Client: The target is spectinomycin phosphotransferase from Nocardioides, possibly one domain of it: MHEPPAHVGDQDVLDTVRATWLPDADTATHLPVGFGAHHWAASVAGERRLFVTLDGLGDRRSTDSLTAAYRAAATLAADGLEFVHASLPPLTVPFADDLLSATPWVDGHRPERLDREVTSTMLARLHATPPPEGTPRWRPLVGPDLAEDLACRARTTWDGGPFSARAQAALRSHLAAIDTWVTRYHRLAEEAASRPVVPTHGEPDVHNQLLTDRGTLLVDWESLQLAPAERDLRALDAGGPMTEMFDLEWRLDEVQQYAERFQQPHTGGADDLEAVEGLVEELERPDWHEPSDRP

The starting design is an 82-residue minibinder: GMTREQLEASLEILEEFMAAGPYAPYSSFEMRMIRRAAARVAREMDRDGEADEDILELATFKGSLARKNLEKMRDYLKRKLA

Predicted structure:
């Protein structure tokens, strides 16, 4: 998140870091990056030692499910997958209504482009590794009733902010297409139940990679799940019905998250404008109106 | 084309991305937002005849987010808003 959390000070984070991972930490500096999760650098005498993340809890993840994902990643790293940049124990710590976690600080940078050979090699090793005990299983993120839910919500007054009416109108205009996509998504998800499952990262693209002088790391293991390999291989343009299923999941999940965003309070700043423009662009893509499979 | 409000929003997003530096992790939604902003600016640059091949690649949700390309888009946006 670009803005620090309103109810959390850097000192609160520092106190938890000192009590948990790094007793001699002397600063915690908020990292003002995009939106999503909150992050800090924890330092000792001016040297960054930990990358600290505030993970939100909700309907999709609990303390137990997030801790299970981080534990599985830590096991993968310990078993020889050096590119797995795993959380340090204790893997999660209660913090307000959410969780803190920490990884070692690593000097590196995000790749400017996906290196297909490096990425393919890392994923082949990950997918060939026996899943650690307790690794979470992938389940559909989008329920079968999304289009009906949006239809009901779209009949109410949305007064969250400047883009509420625009987002609502765009959703209303595309309810039939969304219902078609949800139906196709769930049909493909039924097929996934008969597919082999492997440990998957979920988003192994450039934004979750760090180039270091010792090689490339994969970061952000909060979504480590047993799933068909296409959950990761779609980042390498793999084809087939499971790639289509995961692409639909991503698109439908964006729709439901942005519907929530614009129904809730928002100020209409740059991030809100980009989000509503993105929602409209996604809903108006030609491939949303011309499904490739006819029942 | 882009409205003045869209140009300002895109400039803010791209400048924040450049300022965060190469070490900052981003969620997939953050990266999608950055890529949508870059693609929109790239299309506007193409409309004005200022898009080279690297910028044209960004217009398709692909291409390199290299600092050199981001600086081209920032400089373009600053001229349009001047």
């Amino acid at each position: 998140m670009h803005e620090p959390p309103a109810h959390v000070g850097d000192q609160d984070v520092l106190d938890t870091v000192r009590a948990t991972w790094l007793p001699d930490a002397d600063t915690a500096t908020h990292l003002p990056v995009g939106f999503g999760a909150h992050h800090w650098a924890a330092s000792v005498a001016g040297e960054r030692r930990l990358f600290v993340t505030l993970d939100g809890l909700g309907d999709r993840r609990s303390t137990d499910s997030l801790t299970a994902a981080y534990r599985a990643a830590a096991t993968l790293a310990a078993d020889g997958l050096e590119f797995v940049h795993a959380s340090l124990p204790p893997l999660t710590v209660p913090f307000a209504d959410d969780l803190l976690s920490a990884t070692p600080w690593v000097d590196g940078h995000r790749p400017e482009r996906l290196d297909r050979e490096v990425t393919s090699t890392m994923l082949a090793r990950l997918h060939a590794t026996p899943p650690p005990e307790g690794t979470p299983r992938w389940r559909p993120l989008v329920g079968p009733d999304l289009a009906e839910d949006l239809a009901c919500r779209a009949r109410t007054t949305w007064d969250g902010g400047p883009f509420s009416a625009r987002a609502q109108a765009a959703l209303r205009s595309h309810l039939a297409a969304i219902d078609t996509w949800v139906t196709r998504y769930h049909r493909l998800a039924e097929e996934a139940a008969s597919r082999p499952v492997v440990p998957t990262h979920g988003e192994p693209d450039v934004h979750n990679q760090l180039l270091t002088d010792r090689g490339t790391l994969l970061v952000d293991w909060e979504s480590l799940q047993l799933a068909p390999a296409e959950r990761d291989l779609r980042a390498l343009d793999a084809g087939g019905p499971m790639t289509e299923m995961f692409d639909l999941e991503w698109r439908l999940d964006e729709v439901q998250q942005y519907a929530e965003r614009f129904q809730q309070p928002h100020t209409g700043g740059a991030d809100d404008l980009e989000a509503v423009e993105g929602l409209v662009e996604e809903l108006e893509r030609p491939d949303w109106h011309e499904p490739s499979d006819r029942p | 084309g882009m409205t003045r409000e869209q140009l300002e929003a895109s400039l803010e997003i791209l400048e924040e991305f450049m300022a965060a530096g190469p070490y900052a992790p981003y969620s997939s939604f953050e990266m999608r937002m950055i890529r949508r902003a870059a693609a929109r600016v790239a299309r506007e640059m193409d409309r004005d005849g200022e898009a080279d091949e690297d910028i044209l690649e960004l217009a398709t949700f692909k291409g390199s987010l290299a600092r050199k390309n981001l600086e081209k888009m920032r400089d373009y946006l600053k001229r349009k808003l001047a």

What is the site like?

Consultant: The target's helices present many acidic residues, including Glu254, Asp271, Glu274 and Glu282. Its loops add Phe35, His207 and a stretch from Gly108 to Arg113. Every structure and binding outcome here comes from computation, not measurement.

Client: What happens with serine in place of Met33, which rests against the target's Asp271 and Glu274 from the binder's second helix?

Consultant: That candidate is predicted to bind more weakly. No reliable pose emerges, so I can only infer that serine is too short to fill methionine's space.

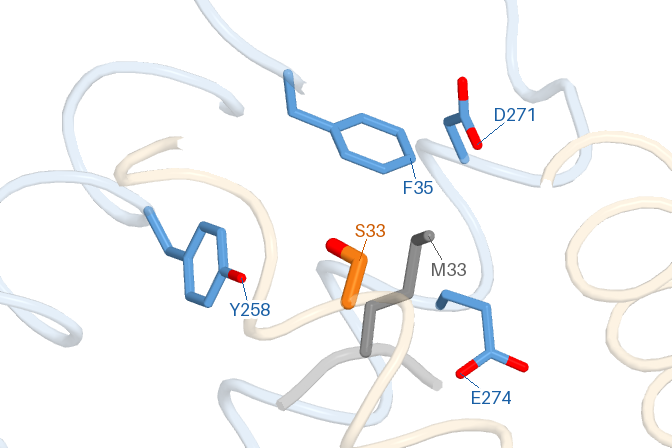
Serine in place of Met33 near target Phe35, Tyr258, Asp271 and Glu274, with the old side chain gray, the new one orange and target residues blue. Each close-up shows one of several predicted models, with close polar atoms joined by dashes; the text counts only contacts that most of the models share.

Client: And lysine in place of Met33, beside those same acids?

Consultant: The replacement is predicted to destabilize the complex, so methionine stays. The pose is again uncertain, but complementary charge apparently cannot substitute for methionine's packing.

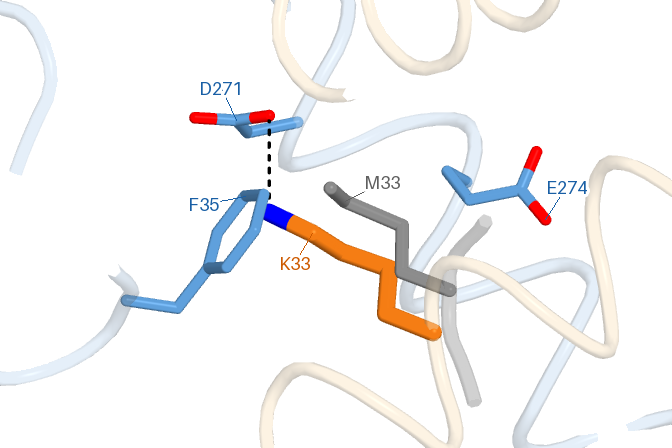
Lysine in place of Met33, near target Phe35, Asp271 and Glu274.

Client: In the first helix, what about threonine in place of Ile13, which touches the target's Ala270 and Glu274?

Consultant: Predicted binding is far weaker. There is no trustworthy pose to inspect, though a smaller, more polar side chain may give up important hydrophobic packing.

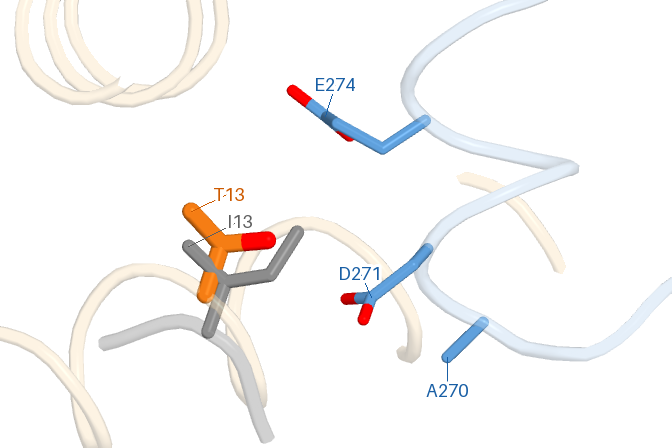
Threonine in place of Ile13, beside target Ala270, Asp271 and Glu274.

Client: Its neighbor Glu12 lies against the target's Ala270. How does valine in place of Glu12 fare?

Consultant: Predicted binding is essentially unchanged, and the replacement is not kept. Valine touches Ala270 too, suggesting that this contact needs no charge.

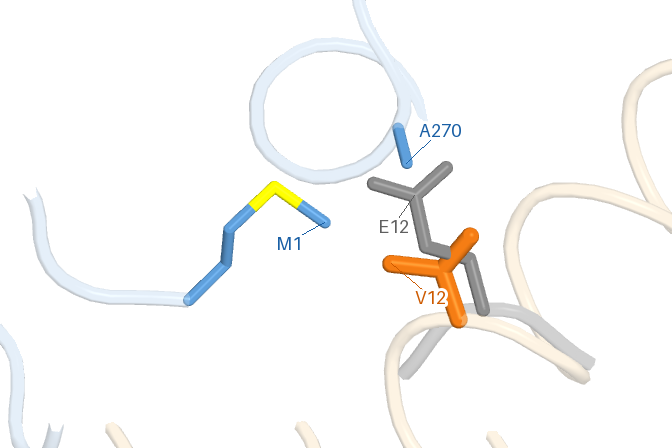
Valine in place of Glu12, with target Met1 and Ala270.

Client: And histidine in place of Glu12, at the same contact?

Consultant: The modelled complex is about as stable as before, so glutamate remains. Histidine meets the target's Ala270, while binder Ile13 loses that contact and binder Gln6 gains packing against target Glu277. Position 12 seems tolerant.

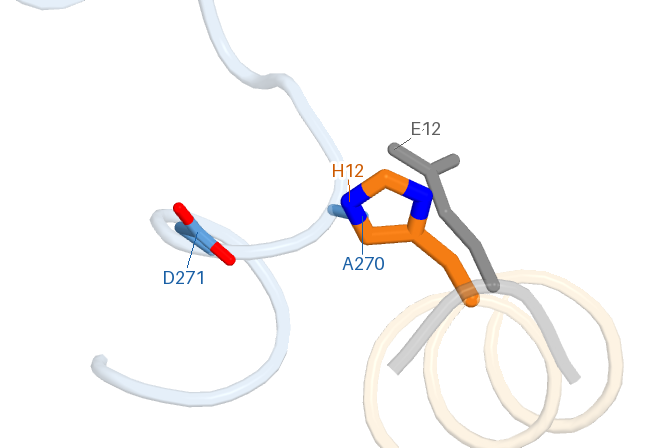
Histidine in place of Glu12, with target Ala270 and Asp271.

Client: Further along that helix, Glu16 sits near the target's Asp271, another negative charge. What does arginine in place of Glu16 do?

Consultant: This candidate is predicted to bind far more tightly and becomes the working design. Arg16 forms a salt bridge with Asp271 and lies against the target's His2 and Phe35. Turning repulsion into attraction probably explains much of the gain, with the long side chain adding contact surface.

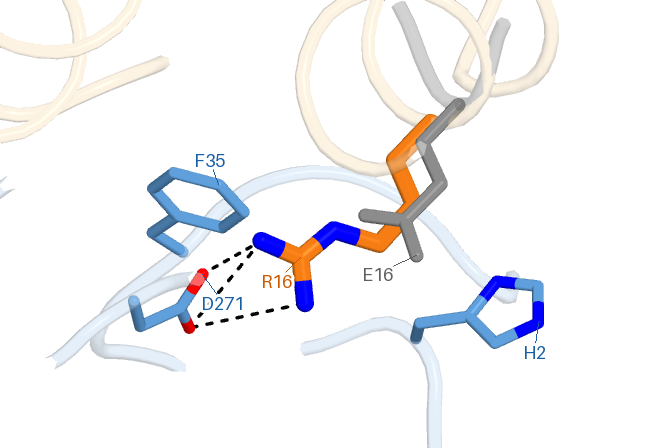
Arginine in place of Glu16, among target His2, Phe35 and Asp271.

Client: What about alanine in place of Leu56, a third-helix residue with no consistent target contact?

Consultant: It makes no appreciable difference to predicted binding and is set aside. Alanine makes no lasting contact either, as expected for a position outside the interface.

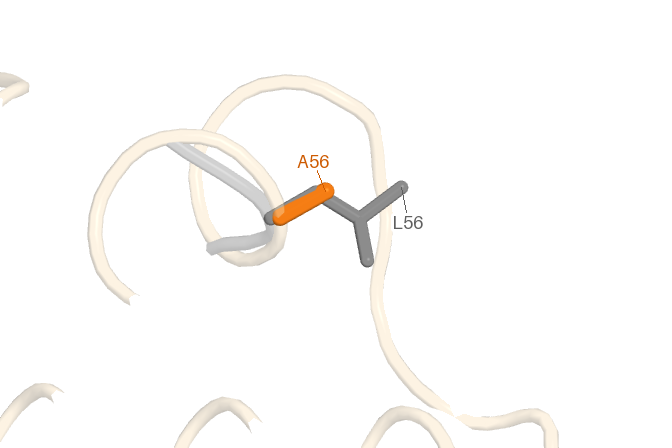
Alanine in place of Leu56, with no target residue near enough to draw.

Client: In the second helix, Met31 leans on the target's His207. How does glutamate in place of Met31 compare?

Consultant: It is predicted to destabilize the complex. Glutamate keeps the contact and adds a hydrogen bond to His207, so the contacts don't explain the loss. Possibly a charge costs too much to strip of water here.

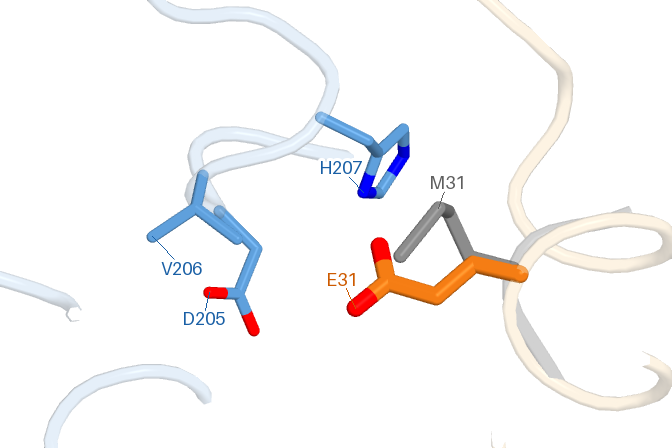
Glutamate in place of Met31, near target Asp205, Val206 and His207.

Client: In the loop after the first helix, Pro25 touches the target's His39 and Phe51. What comes of arginine in place of Pro25?

Consultant: The replacement is predicted to stabilize the complex and joins Arg16 in the working design. In this candidate arginine retains only the His39 contact, which doesn't account for the gain. A freer backbone or a positive charge near an acidic surface might help.

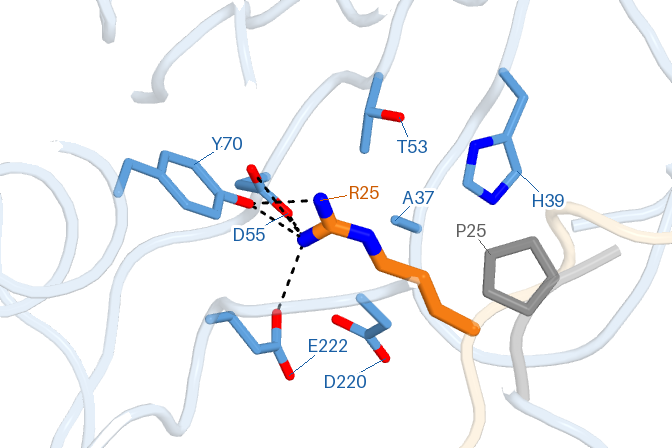
Arginine in place of Pro25, with target residues including His39, Asp55, Asp220 and Glu222.

Client: In that loop, Ser27 just grazes the target's Glu203. What about glutamate in place of Ser27?

Consultant: Weaker binding is predicted, so serine stays. Glutamate does form a salt bridge with the target's Arg61, but placing a larger, negative side chain near Glu203 may cost more than the bridge returns.

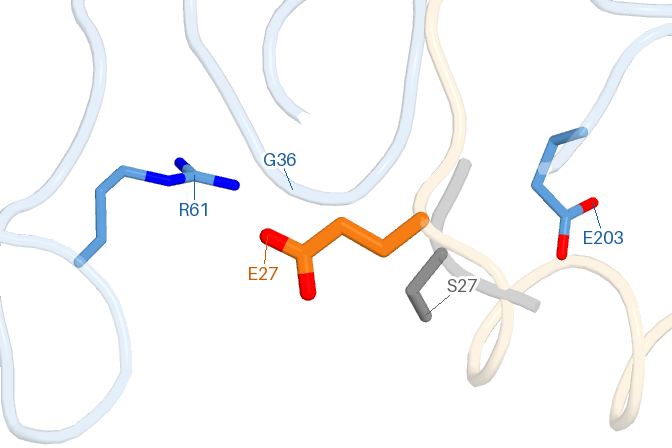
Glutamate in place of Ser27, with target Gly36, Arg61 and Glu203.

Client: Ala66, in a later binder loop, rests on the target's Glu112. What does leucine in place of Ala66 do?

Consultant: That candidate is predicted to bind more weakly. Leucine reaches both Glu112 and Arg113 on the target, but binder Arg16 loses its contact with target His2. The added bulk may nudge the binder out of position.

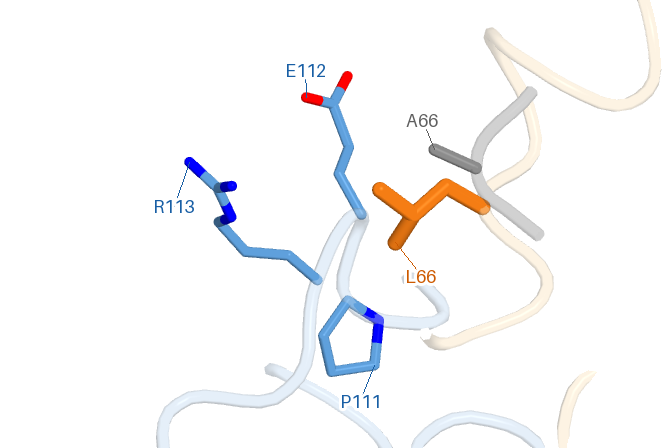
Leucine in place of Ala66, beside target Pro111, Glu112 and Arg113.

Client: In the working design, Met33 now touches the target's Phe35 as well as Asp271 and Glu274. How does lysine in place of Met33 fare in this setting?

Consultant: Here too it is predicted to destabilize the complex. Lysine forms a salt bridge with Asp271 and still touches Glu274, but the Phe35 contact is gone. Taken with the serine result, this suggests that the position needs a side chain both long and nonpolar, despite the surrounding acids.

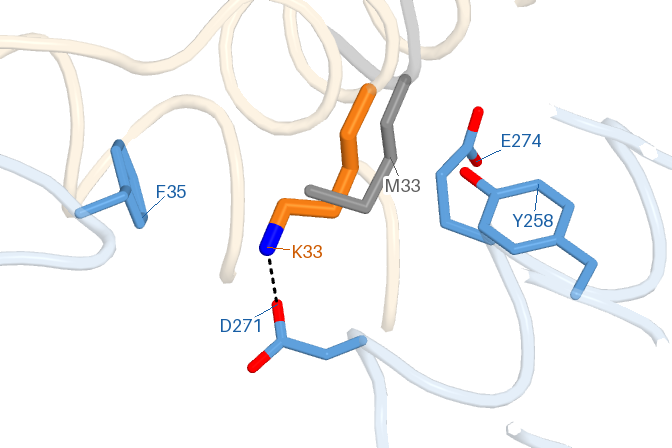
Lysine in place of Met33, among target Phe35, Tyr258, Asp271 and Glu274.

Client: The binder's loop residue Tyr23 contacts the target's Phe51 and Trp105 and hydrogen-bonds to the backbone of its Val106. What about alanine in place of Tyr23?

Consultant: The candidate is predicted to bind more tightly, and Ala23 is carried forward. Alanine only brushes the target's Gly108 and His109, but hydrogen bonds appear elsewhere: from the binder's Ala24 backbone to target Arg110, binder Ser28 to target His207, and binder Glu30 to the target's Gly34 backbone. Glu30 also stops touching target Phe35. Removing the ring may let the loop and adjoining helix settle better.

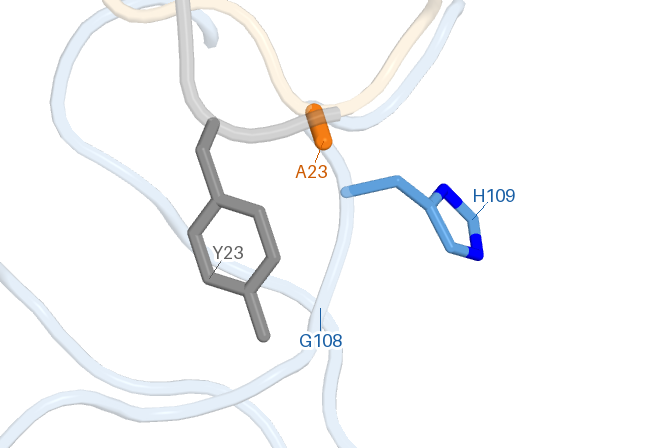
Alanine in place of Tyr23 near target Gly108 and His109, with the old binder laid onto the new pose.

Client: What about glycine in place of Phe61, a loop residue lying against the target's Pro295?

Consultant: Predicted binding holds about level, and the working design keeps phenylalanine. Glycine has no persistent target contact, while other binder residues both gain and lose packing. The Pro295 contact may contribute little, or those shifts may offset its loss.

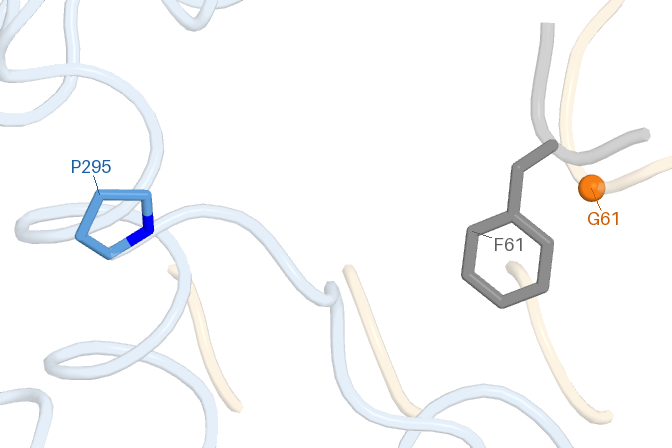
Glycine in place of Phe61, with target Pro295.

Client: In the third helix, Glu57 forms a salt bridge with the target's Arg113. What happens with lysine in place of Glu57?

Consultant: A less stable complex is predicted. The bridge disappears, as do binder Lys62's salt bridge with target Asp237 and binder Leu65's backbone hydrogen bond with target Glu112. A positive charge facing Arg113 probably unsettles this whole stretch.

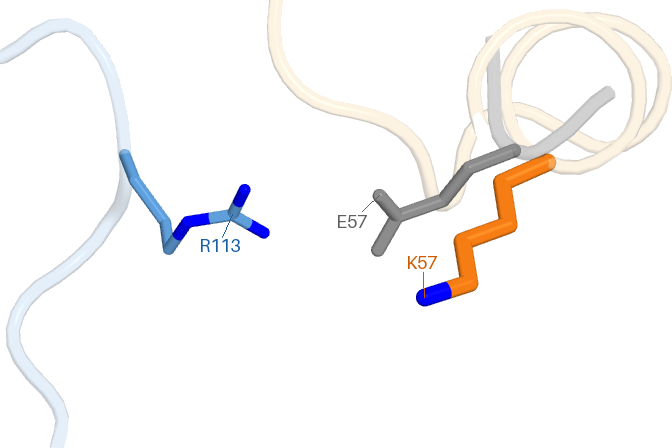
Lysine in place of Glu57, with target Arg113.

Client: And aspartate in place of Glu57, opposite the same arginine?

Consultant: Predicted binding is comparable, so glutamate stays. Aspartate preserves the bridge to the target's Arg113. Set beside the lysine result, that suggests negative charge matters more here than length.

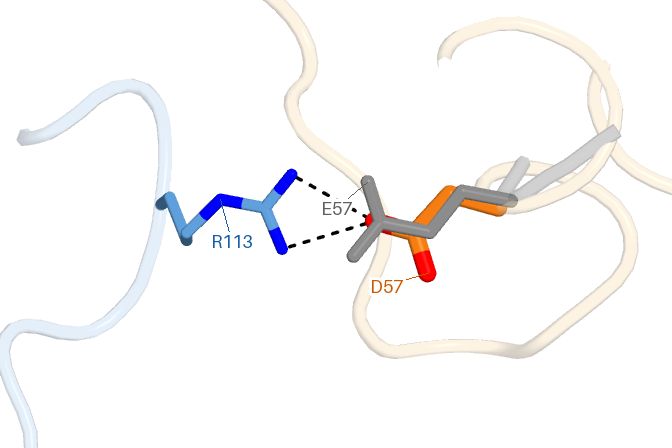
Aspartate in place of Glu57, with target Arg113.

Client: In the second helix, Ala37 scarcely reaches the target's Glu274. What does valine in place of Ala37 do?

Consultant: The replacement is predicted to be roughly neutral and is not adopted. Valine rests against Glu274, and binder Ser64 gains contact with target Arg113, but this extra packing apparently adds little.

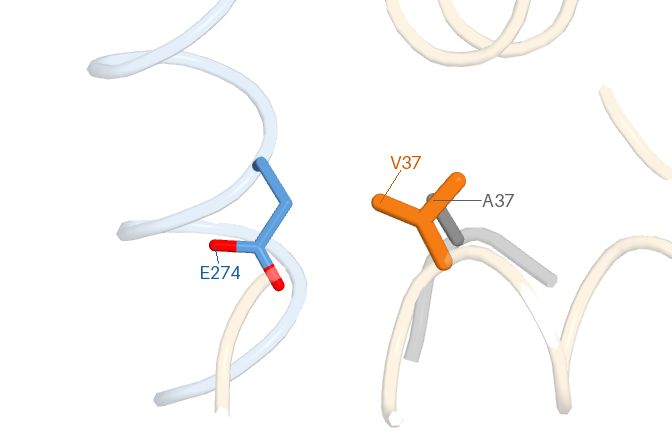
Valine in place of Ala37, with target Glu274.

Client: Which design comes out best overall?

Consultant: The one with arginine in place of Glu16, alanine in place of Tyr23 and arginine in place of Pro25: GMTREQLEASLEILERFMAAGPAARYSSFEMRMIRRAAARVAREMDRDGEADEDILELATFKGSLARKNLEKMRDYLKRKLA

It is predicted to bind far more tightly than the starting design, with a confidently modelled interface. In this complex, Arg25 forms a salt bridge with the target's Asp220, touches its Phe51 and Val219, and shares a backbone hydrogen bond with its Gly34.

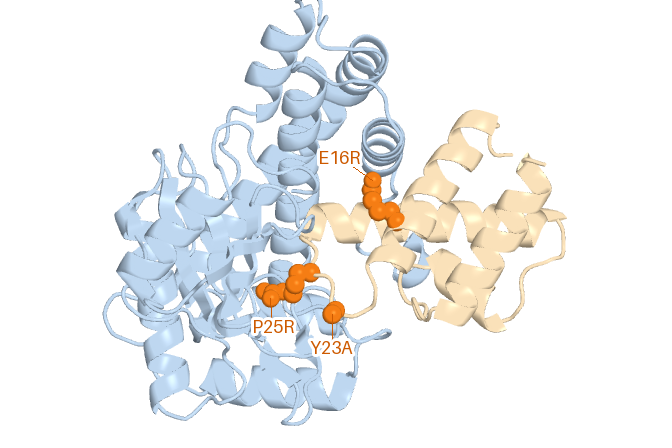
The whole final complex, with the target pale blue, the binder pale orange and side chains that differ from the start as orange spheres.

Client: So what does this target want from a binder?

Consultant: The predictions favor arginine at binder position 16, facing the target's Asp271, and at 25, with small alanine at 23. They also favor nonpolar packing from binder Ile13, Met31 and Met33, and an acid of either length at 57, opposite target Arg113. The binder's Arg32, Arg36 and Arg40 form further salt bridges to the acidic helices, though no candidate tests them. Binder positions 12, 37, 56 and 61 tolerate the replacements tried.

The predictions argue against glutamate at binder positions 16, 27 and 31, lysine at 33 and 57, small polar residues at 13 and 33, and leucine's bulk at 66. Charge complementarity appears most useful where it removes a repulsion, and a poor trade where it displaces nonpolar packing.